# Varying a minibinder against a fungal 5-hydroxyisourate hydrolase

The target is a 5-hydroxyisourate hydrolase from Basidiomycota, possibly a single domain of it, and the binder is a miniprotein of 63 residues.

Target sequence: MPPARPPQSPITCHVLDSTSGKPAPDMRIRLDRLNTTGFVLQSQGVTDNDGRCSTLLPPGTVLEVGIFKITFFTSEYFTKRGILSFYPFVEIPFEVKSAEEHYHIPCLLSPYSYTTYRGS

Starting binder: GKIFTFTLRLPDGDATVTMVARAPSKEEVIEVIRRQIEVAEKQEDPDMKELVRLLRRLLRRLS

The predicted pose of the binder on its target:
Amino acid sequence: MPPARPPQSPITCHVLDSTSGKPAPDMRIRLDRLNTTGFVLQSQGVTDNDGRCSTLLPPGTVLEVGIFKITFFTSEYFTKRGILSFYPFVEIPFEVKSAEEHYHIPCLLSPYSYTTYRGS
Amino acid sequence: GKIFTFTLRLPDGDATVTMVARAPSKEEVIEVIRRQIEVAEKQEDPDMKELVRLLRRLLRRLS
Repeated sequence: MPPARPPQSPITCHVLDSTSGKPAPDMRIRLDRLNTTGFVLQSQGVTDNDGRCSTLLPPGTVLEVGIFKITFFTSEYFTKRGILSFYPFVEIPFEVKSAEEHYHIPCLLSPYSYTTYRGS
Repeated sequence: GKIFTFTLRLPDGDATVTMVARAPSKEEVIEVIRRQIEVAEKQEDPDMKELVRLLRRLLRRLS
């Protein structure tokens, strides 16, 4: 029986750049998990030409329940493009409540704003 | 400019949209939201379709 989900990281993201009206390629991404000492690096990645990063954790990784944070290095991204922006980076914390779920984190990005969404 | 933070959480579901913007006024935030809807509507991602729905509800409340 084929798997119900694609062979990708249990945590994925998708970044759209409102200035270009297109996905945001080549953006550095960082994933951290909270423990008793603070947020600890789990993985790093870079968005592809479609503005997606689906390689943060190996496909089939069983997630630990807990609090994670995904960081989008937005100032780097805009600076390389000669665009003035306000936020040095964008951090989106989220809670993993079930190890069997896939967590997809979209980010609609402008130089001075960001929007994210978390579904059930 | 001012920092605007808007969070919309649906009572019958767990869906949450959060928007943060630095802008001179609410009117300029509304224009950012309209632009974001335009960009997101072009995507075929199911989460982007739901995000557009939530952004339209937010826009209605702000207007």

The site is made mostly of strands. The binder's second strand, from Thr16 to Arg22, pairs with the target's Tyr112 to Arg118 through backbone hydrogen bonds, extending the sheet. The binder's first helix lies against the target's Leu16, Ser18, Gly21 and Leu108, while its second helix covers the target's His14, His104, Leu108 and Tyr117. In the loop between the helices, binder Asp45 forms a salt bridge with target Arg52.

All structures and outcomes here are computed, and none has been checked by experiment. Each variant is built on the best design so far and compared with it.

## Variant 1: V39H

Placing histidine at position 39, in the binder's first helix, is predicted to diminish binding. Val39 rests against the target's Leu16 and Gly21. His39 keeps Gly21 and adds packing and a hydrogen bond at target Ser18, but leaves Leu16. Binder Gln36 also loses its hydrogen bond to the backbone of target Leu108. A small nonpolar side chain probably fits this spot better than a polar ring, so valine stays.

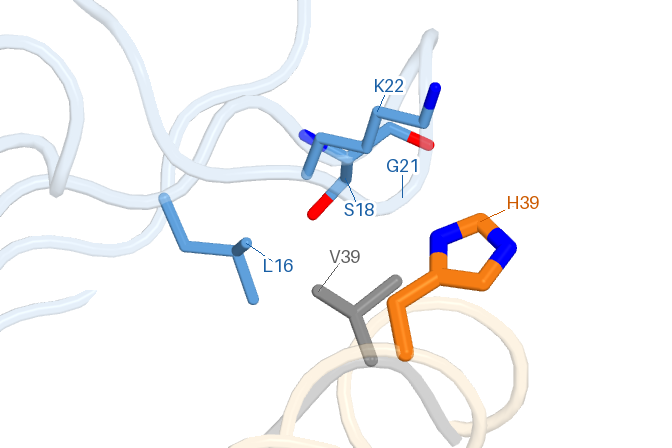
V39H near target Leu16, Ser18 and Gly21, with the old side chain in gray, the new one in orange and the target's residues in blue. Here and below, any dashes link polar atoms that lie close in one sampled model; the discussion ignores those that don't recur across predictions.

## Variant 2: R35E and L51Q

This pair of mutations, one in each helix, diminishes predicted binding. Binder Arg35 donates a hydrogen bond to the backbone of target Ser18, whereas Glu35 finds no lasting partner. Binder Leu51 sits against the target's Leu108 and Tyr117, and the more polar Gln51 retains only Tyr117. New contacts appear elsewhere, but apparently do not compensate. Either mutation could be responsible, and both are dropped.

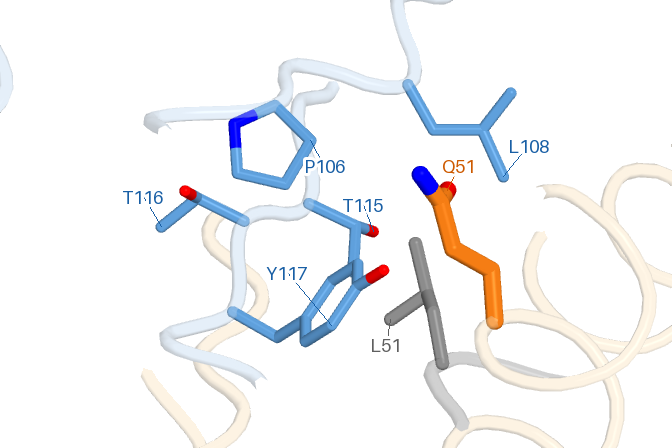
L51Q with target Pro106, Leu108, Thr115 and Tyr117.

## Variant 3: V32S

With serine at position 32 of the first helix, binding is predicted to diminish. Val32 only grazes the target's Ser110 and Ser113, and Ser32 makes no steady contact, yet the whole binder shifts. Its strand slips by two residues, so that binder Asp14 and Thr16 take over the pairing with target Arg118 and Thr116 from binder Thr16 and Thr18. Valine may help hold the helix and strand in position, and it is retained.

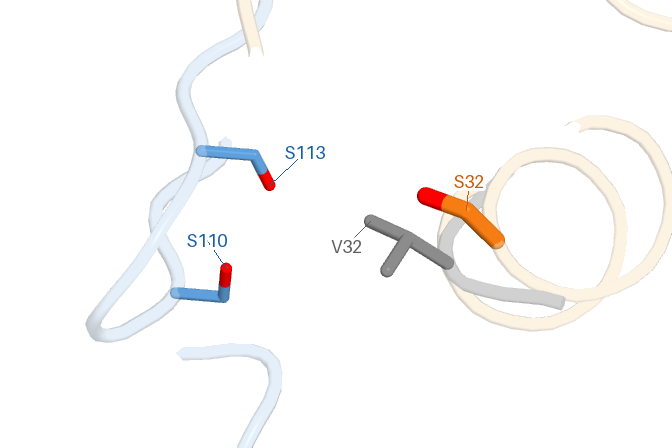
V32S beside target Ser110 and Ser113.

## Variant 4: L51R

Arginine at position 51, in the second helix, leaves predicted binding about the same. Leu51 contacts the target's Leu108 and Tyr117; Arg51 keeps Tyr117 and trades Leu108 for Pro106. Binder Val17 and Leu55 gain contact with Tyr117, while binder Asp47 and Met48 lose their packing on target His104 and His14, respectively. The carbon chain of arginine can stand in for a nonpolar residue, and the gains and losses seem to cancel. Leucine remains.

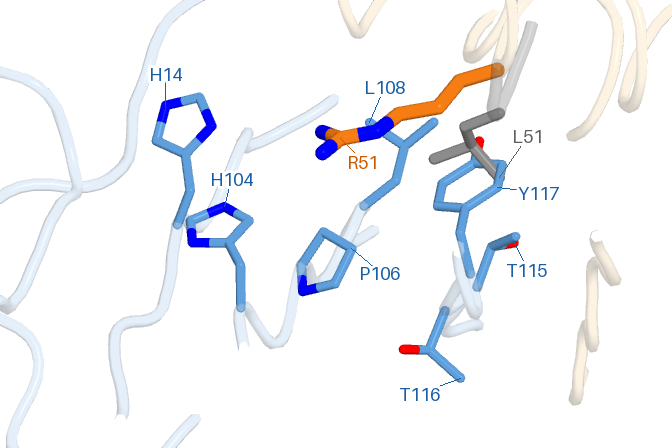
L51R among target Pro106, Leu108 and Tyr117.

## Variant 5: L51M

Methionine at the same position is predicted to boost binding greatly. Met51 preserves leucine's contacts with target Leu108 and Tyr117 and extends to Pro106, Thr115 and Thr116. The backbone of binder Val20 also gains a hydrogen bond to target Ser113, and binder Leu55 settles against target Thr115.

Methionine is unbranched, flexible and nonpolar to its tip. That probably lets it fill this hollow more completely than branched leucine, without bringing in the polar end of glutamine or arginine. L51M joins the best design so far.

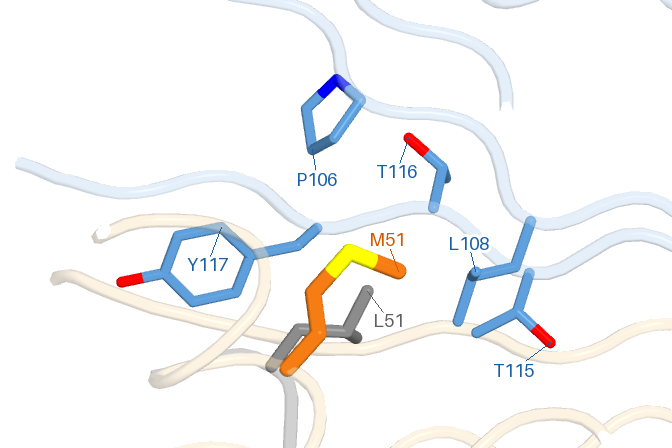
L51M with target Pro106, Leu108, Thr115, Thr116 and Tyr117.

## Variant 6: E50R

Reversing the charge at position 50, in the second helix, has little effect on predicted binding. Glu50 and Arg50 both lie against target Tyr117. The contact likely uses the carbon portion of the side chain, which both residues offer, so the charge matters little. Glutamate is kept.

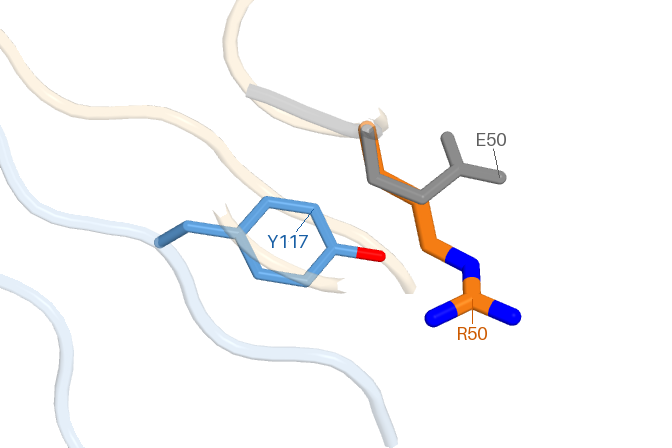
E50R next to target Tyr117.

## Variant 7: R35H

A boost in binding is predicted when histidine replaces Arg35 in the first helix. Arginine packs against target Ser18 and hydrogen bonds to its backbone, and histidine keeps just the hydrogen bond. Elsewhere, binder Gln43 gains a bond to the backbone of target Gly21, Asp47 replaces Asp45 as the binder's hydrogen-bond partner for target His14, and Val17 replaces Ala15 against target Tyr117. The bond from binder Val20 to target Ser113 disappears.

A shorter, less flexible donor may make the Ser18 bond at lower cost, although the contacts do not settle the reason. R35H is carried forward alongside L51M.

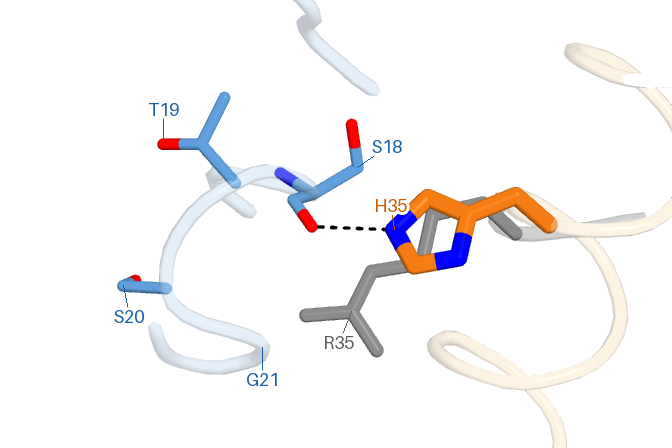
R35H near target Ser18, Thr19, Ser20 and Gly21.

## Variant 8: E50P

Proline at position 50 is predicted to diminish binding sharply. Like glutamate, it touches target Tyr117, but its neighbours rearrange. Binder Asp47 loses its packing on target His14 and its backbone hydrogen bond to Tyr117, and binder Val17 leaves that ring too, though some other contacts form. Proline lacks the backbone NH that a helix needs, so distortion of the second helix is a likely cause. Glu50 stays.

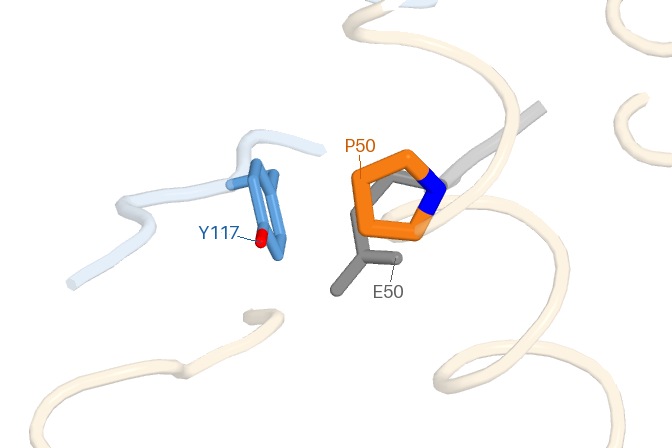
E50P beside target Tyr117.

## Variant 9: I3L

Predicted binding is essentially unchanged by leucine at position 3, in the binder's first strand. Ile3 leans on target Phe86, while Leu3 merely brushes Tyr87, and binder Arg22 stops packing against target Tyr112. These contacts at the edge of the site appear to contribute little. The mutation is not adopted.

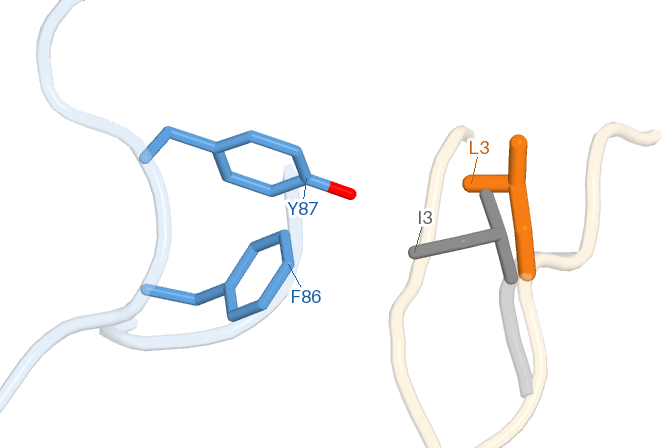
I3L near target Phe86 and Tyr87.

## Variant 10: Q36R

Arginine at position 36, in the first helix, is predicted to diminish binding severely. Gln36 packs against target Leu108 and hydrogen bonds to its backbone and to the target's Ser110 and Thr115. With Arg36, the binder has no reliably predicted placement, so its new contacts cannot be interpreted. A long, charged side chain may simply not fit this enclosed position. Glutamine remains.

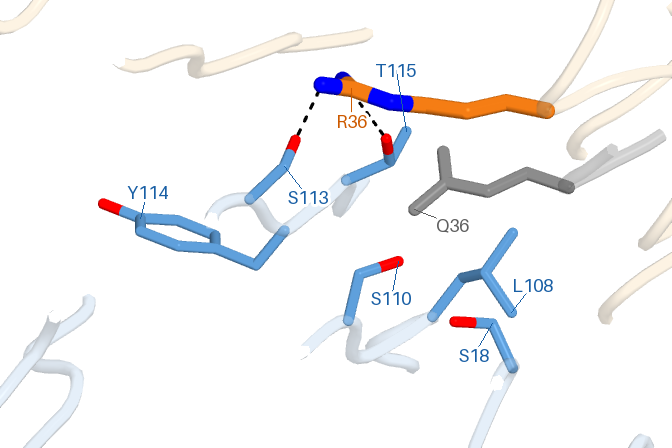
Q36R with target Leu108, Ser110 and Thr115.

## Variant 11: Q36D

Aspartate at position 36 also diminishes predicted binding by a large margin. Asp36 still contacts target Leu108 and hydrogen bonds to Thr115, but loses glutamine's bonds to Ser110 and the Leu108 backbone. The binder moves and its strand slips as it did with V32S, pairing binder Asp14 with target Arg118 and binder Thr16 with target Thr116. This altered register may account for the loss, and the variant is set aside.

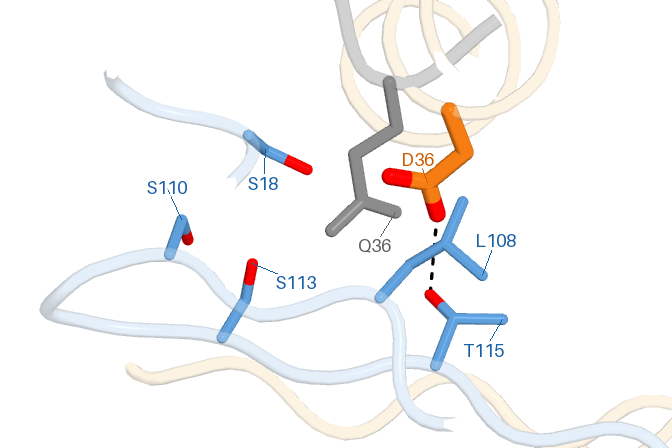
Q36D among target Ser18, Leu108, Ser110 and Thr115.

## Variant 12: D14G and Q36D

Combining glycine at position 14, in the second strand, with aspartate at 36 is predicted to boost binding. Binder Asp14 has only glancing contact with the target's Arg118 and Gly119, and Gly14 is just as loosely associated with Ser120. Asp36 stays against target Leu108 and exchanges glutamine's hydrogen bonds for one to target Ser18. The strand holds its original register.

Only D14G separates this variant from the previous one, so it is what makes Asp36 workable. Perhaps Asp14, with its negative charge drawn toward target Arg118, stabilizes the slipped pairing, and glycine removes that option. D14G is not tested with Gln36, so its value alone is unknown. Both mutations enter the best design so far.

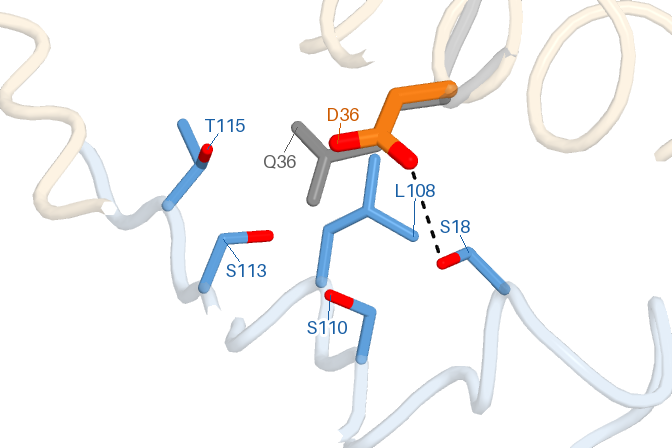
Q36D, in the variant that also carries D14G, with target Ser18, Leu108 and Thr115.

## Variant 13: A21V

Enlarging Ala21, in the second strand, to valine is predicted to diminish binding. Both side chains meet target Ser113. Farther away, binder Asp47 gains a salt bridge to target Arg52 but loses packing on His104, while binder Val39 and Asp45 lose packing on target Leu16 and His14, respectively. The added bulk may nudge the helices, though the local contact offers no explanation. Alanine stays.

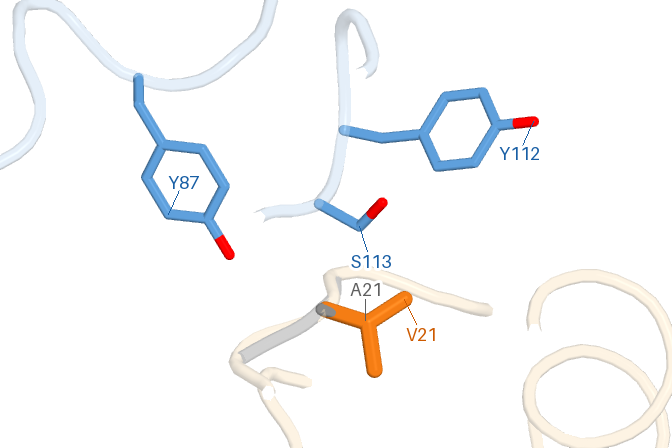
A21V near target Tyr87, Tyr112 and Ser113.

## Variant 14: A15N and D47E

A large drop in binding is predicted for these mutations in the second strand and second helix. Binder Ala15 touches target Gly119, whereas Asn15 contacts Tyr117. Binder Glu47 keeps aspartate's interactions with the target's His14, His104 and Tyr117 and adds a salt bridge to Arg52. However, binder Met48 loses target His14 and binder Met51 loses target Pro106.

The longer side chains may displace the second helix enough to loosen its packing, outweighing the salt bridge. Their effects cannot be separated, and neither is kept.

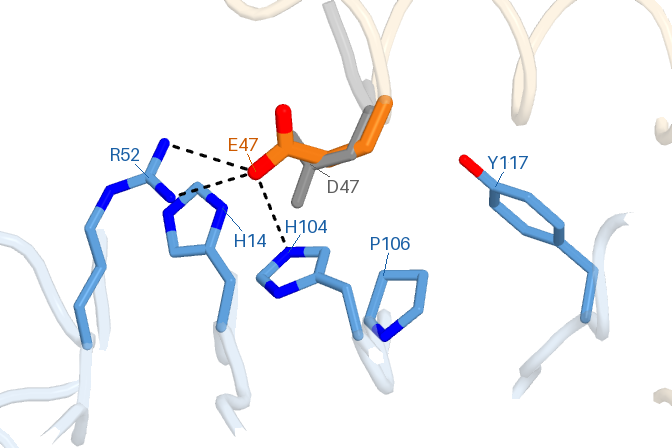
D47E with target His14, Arg52, His104 and Tyr117.

## Variant 15: V17L and A21V

Together, these two mutations in the second strand leave predicted binding about level. Leu17 contacts target Thr115 where Val17 contacts Tyr117, and Val21 meets target Ser113 as alanine does. Binder Asp47 gains target Pro106, and binder Ala15 loses target Gly119. The penalty seen for A21V alone is absent, suggesting that its cost depends on the surrounding residues. The best design so far is unchanged.

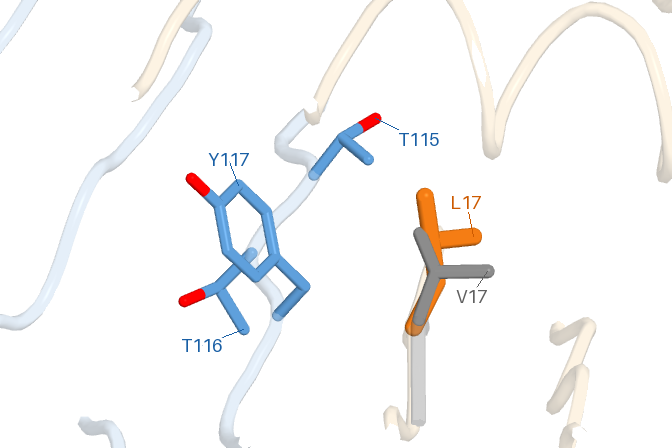
V17L, in the variant that also carries A21V, beside target Thr115, Thr116 and Tyr117.

## Variant 16: V17L

On its own, leucine at position 17 makes no appreciable difference to predicted binding. It retains valine's contact with target Tyr117 and also reaches Thr115. Again, binder Asp47 gains target Pro106 while binder Ala15 loses target Gly119. Either nonpolar residue seems to serve, and valine remains.

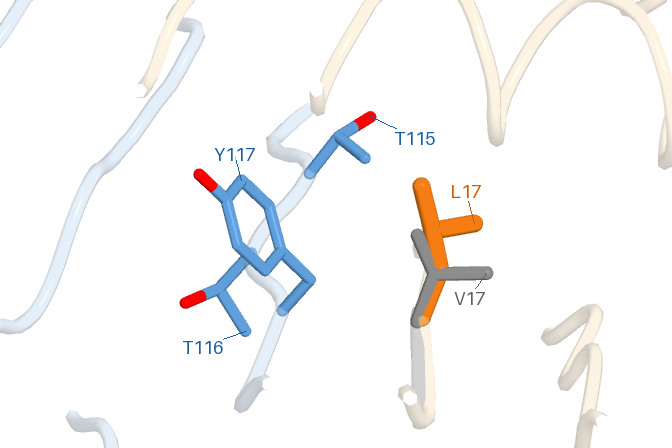
V17L with target Thr115, Thr116 and Tyr117.

## The resulting design

The best design overall is variant 12, carrying D14G, R35H, Q36D and L51M. Its interface is modelled with confidence, and it is predicted to bind far better than the starting binder.

Final binder: GKIFTFTLRLPDGGATVTMVARAPSKEEVIEVIRHDIEVAEKQEDPDMKEMVRLLRRLLRRLS

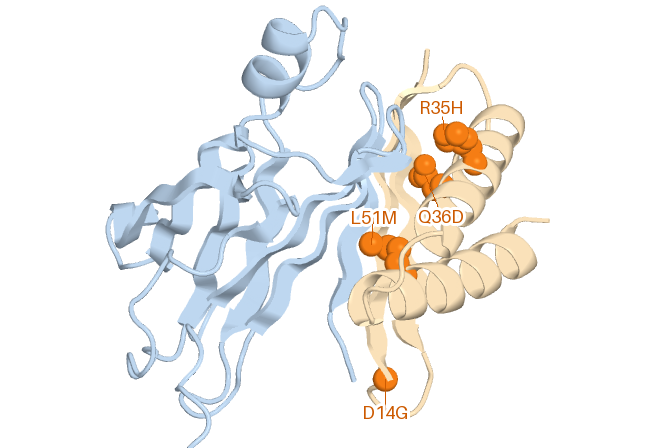
The whole final complex, with the target in pale blue, the binder in pale orange and the side chains that differ from the start as orange spheres.

## What this target wants from a binder

The predictions favor a binder strand held in register along the target's Tyr112 to Arg118, with helices covering the neighbouring surface. The clearest gain from a single mutation comes from a flexible, nonpolar methionine at binder position 51, set among the target's Pro106, Leu108, Thr115 and Tyr117.

In the first helix, they favor valine at 32, compact Val39 against target Leu16, and histidine at 35 bonding to the backbone of target Ser18. Position 36 needs a modestly sized polar residue: glutamine, or preferably aspartate accompanied by Gly14. The favored design also keeps binder Asp45 against target Arg52, and binder Asp47 and Met48 around target His14, although these are not tested individually. Binder positions 3 and 17 tolerate leucine, and position 50 accepts either charge.

The predictions argue against proline at 50, arginine at 36, Asp36 alongside Asp14, serine at 32, histidine at 39 and valine at 21 on its own, as well as the pairs R35E with L51Q and A15N with D47E. An added hydrogen bond or salt bridge is no assurance of better predicted binding when packing or strand register is lost with it.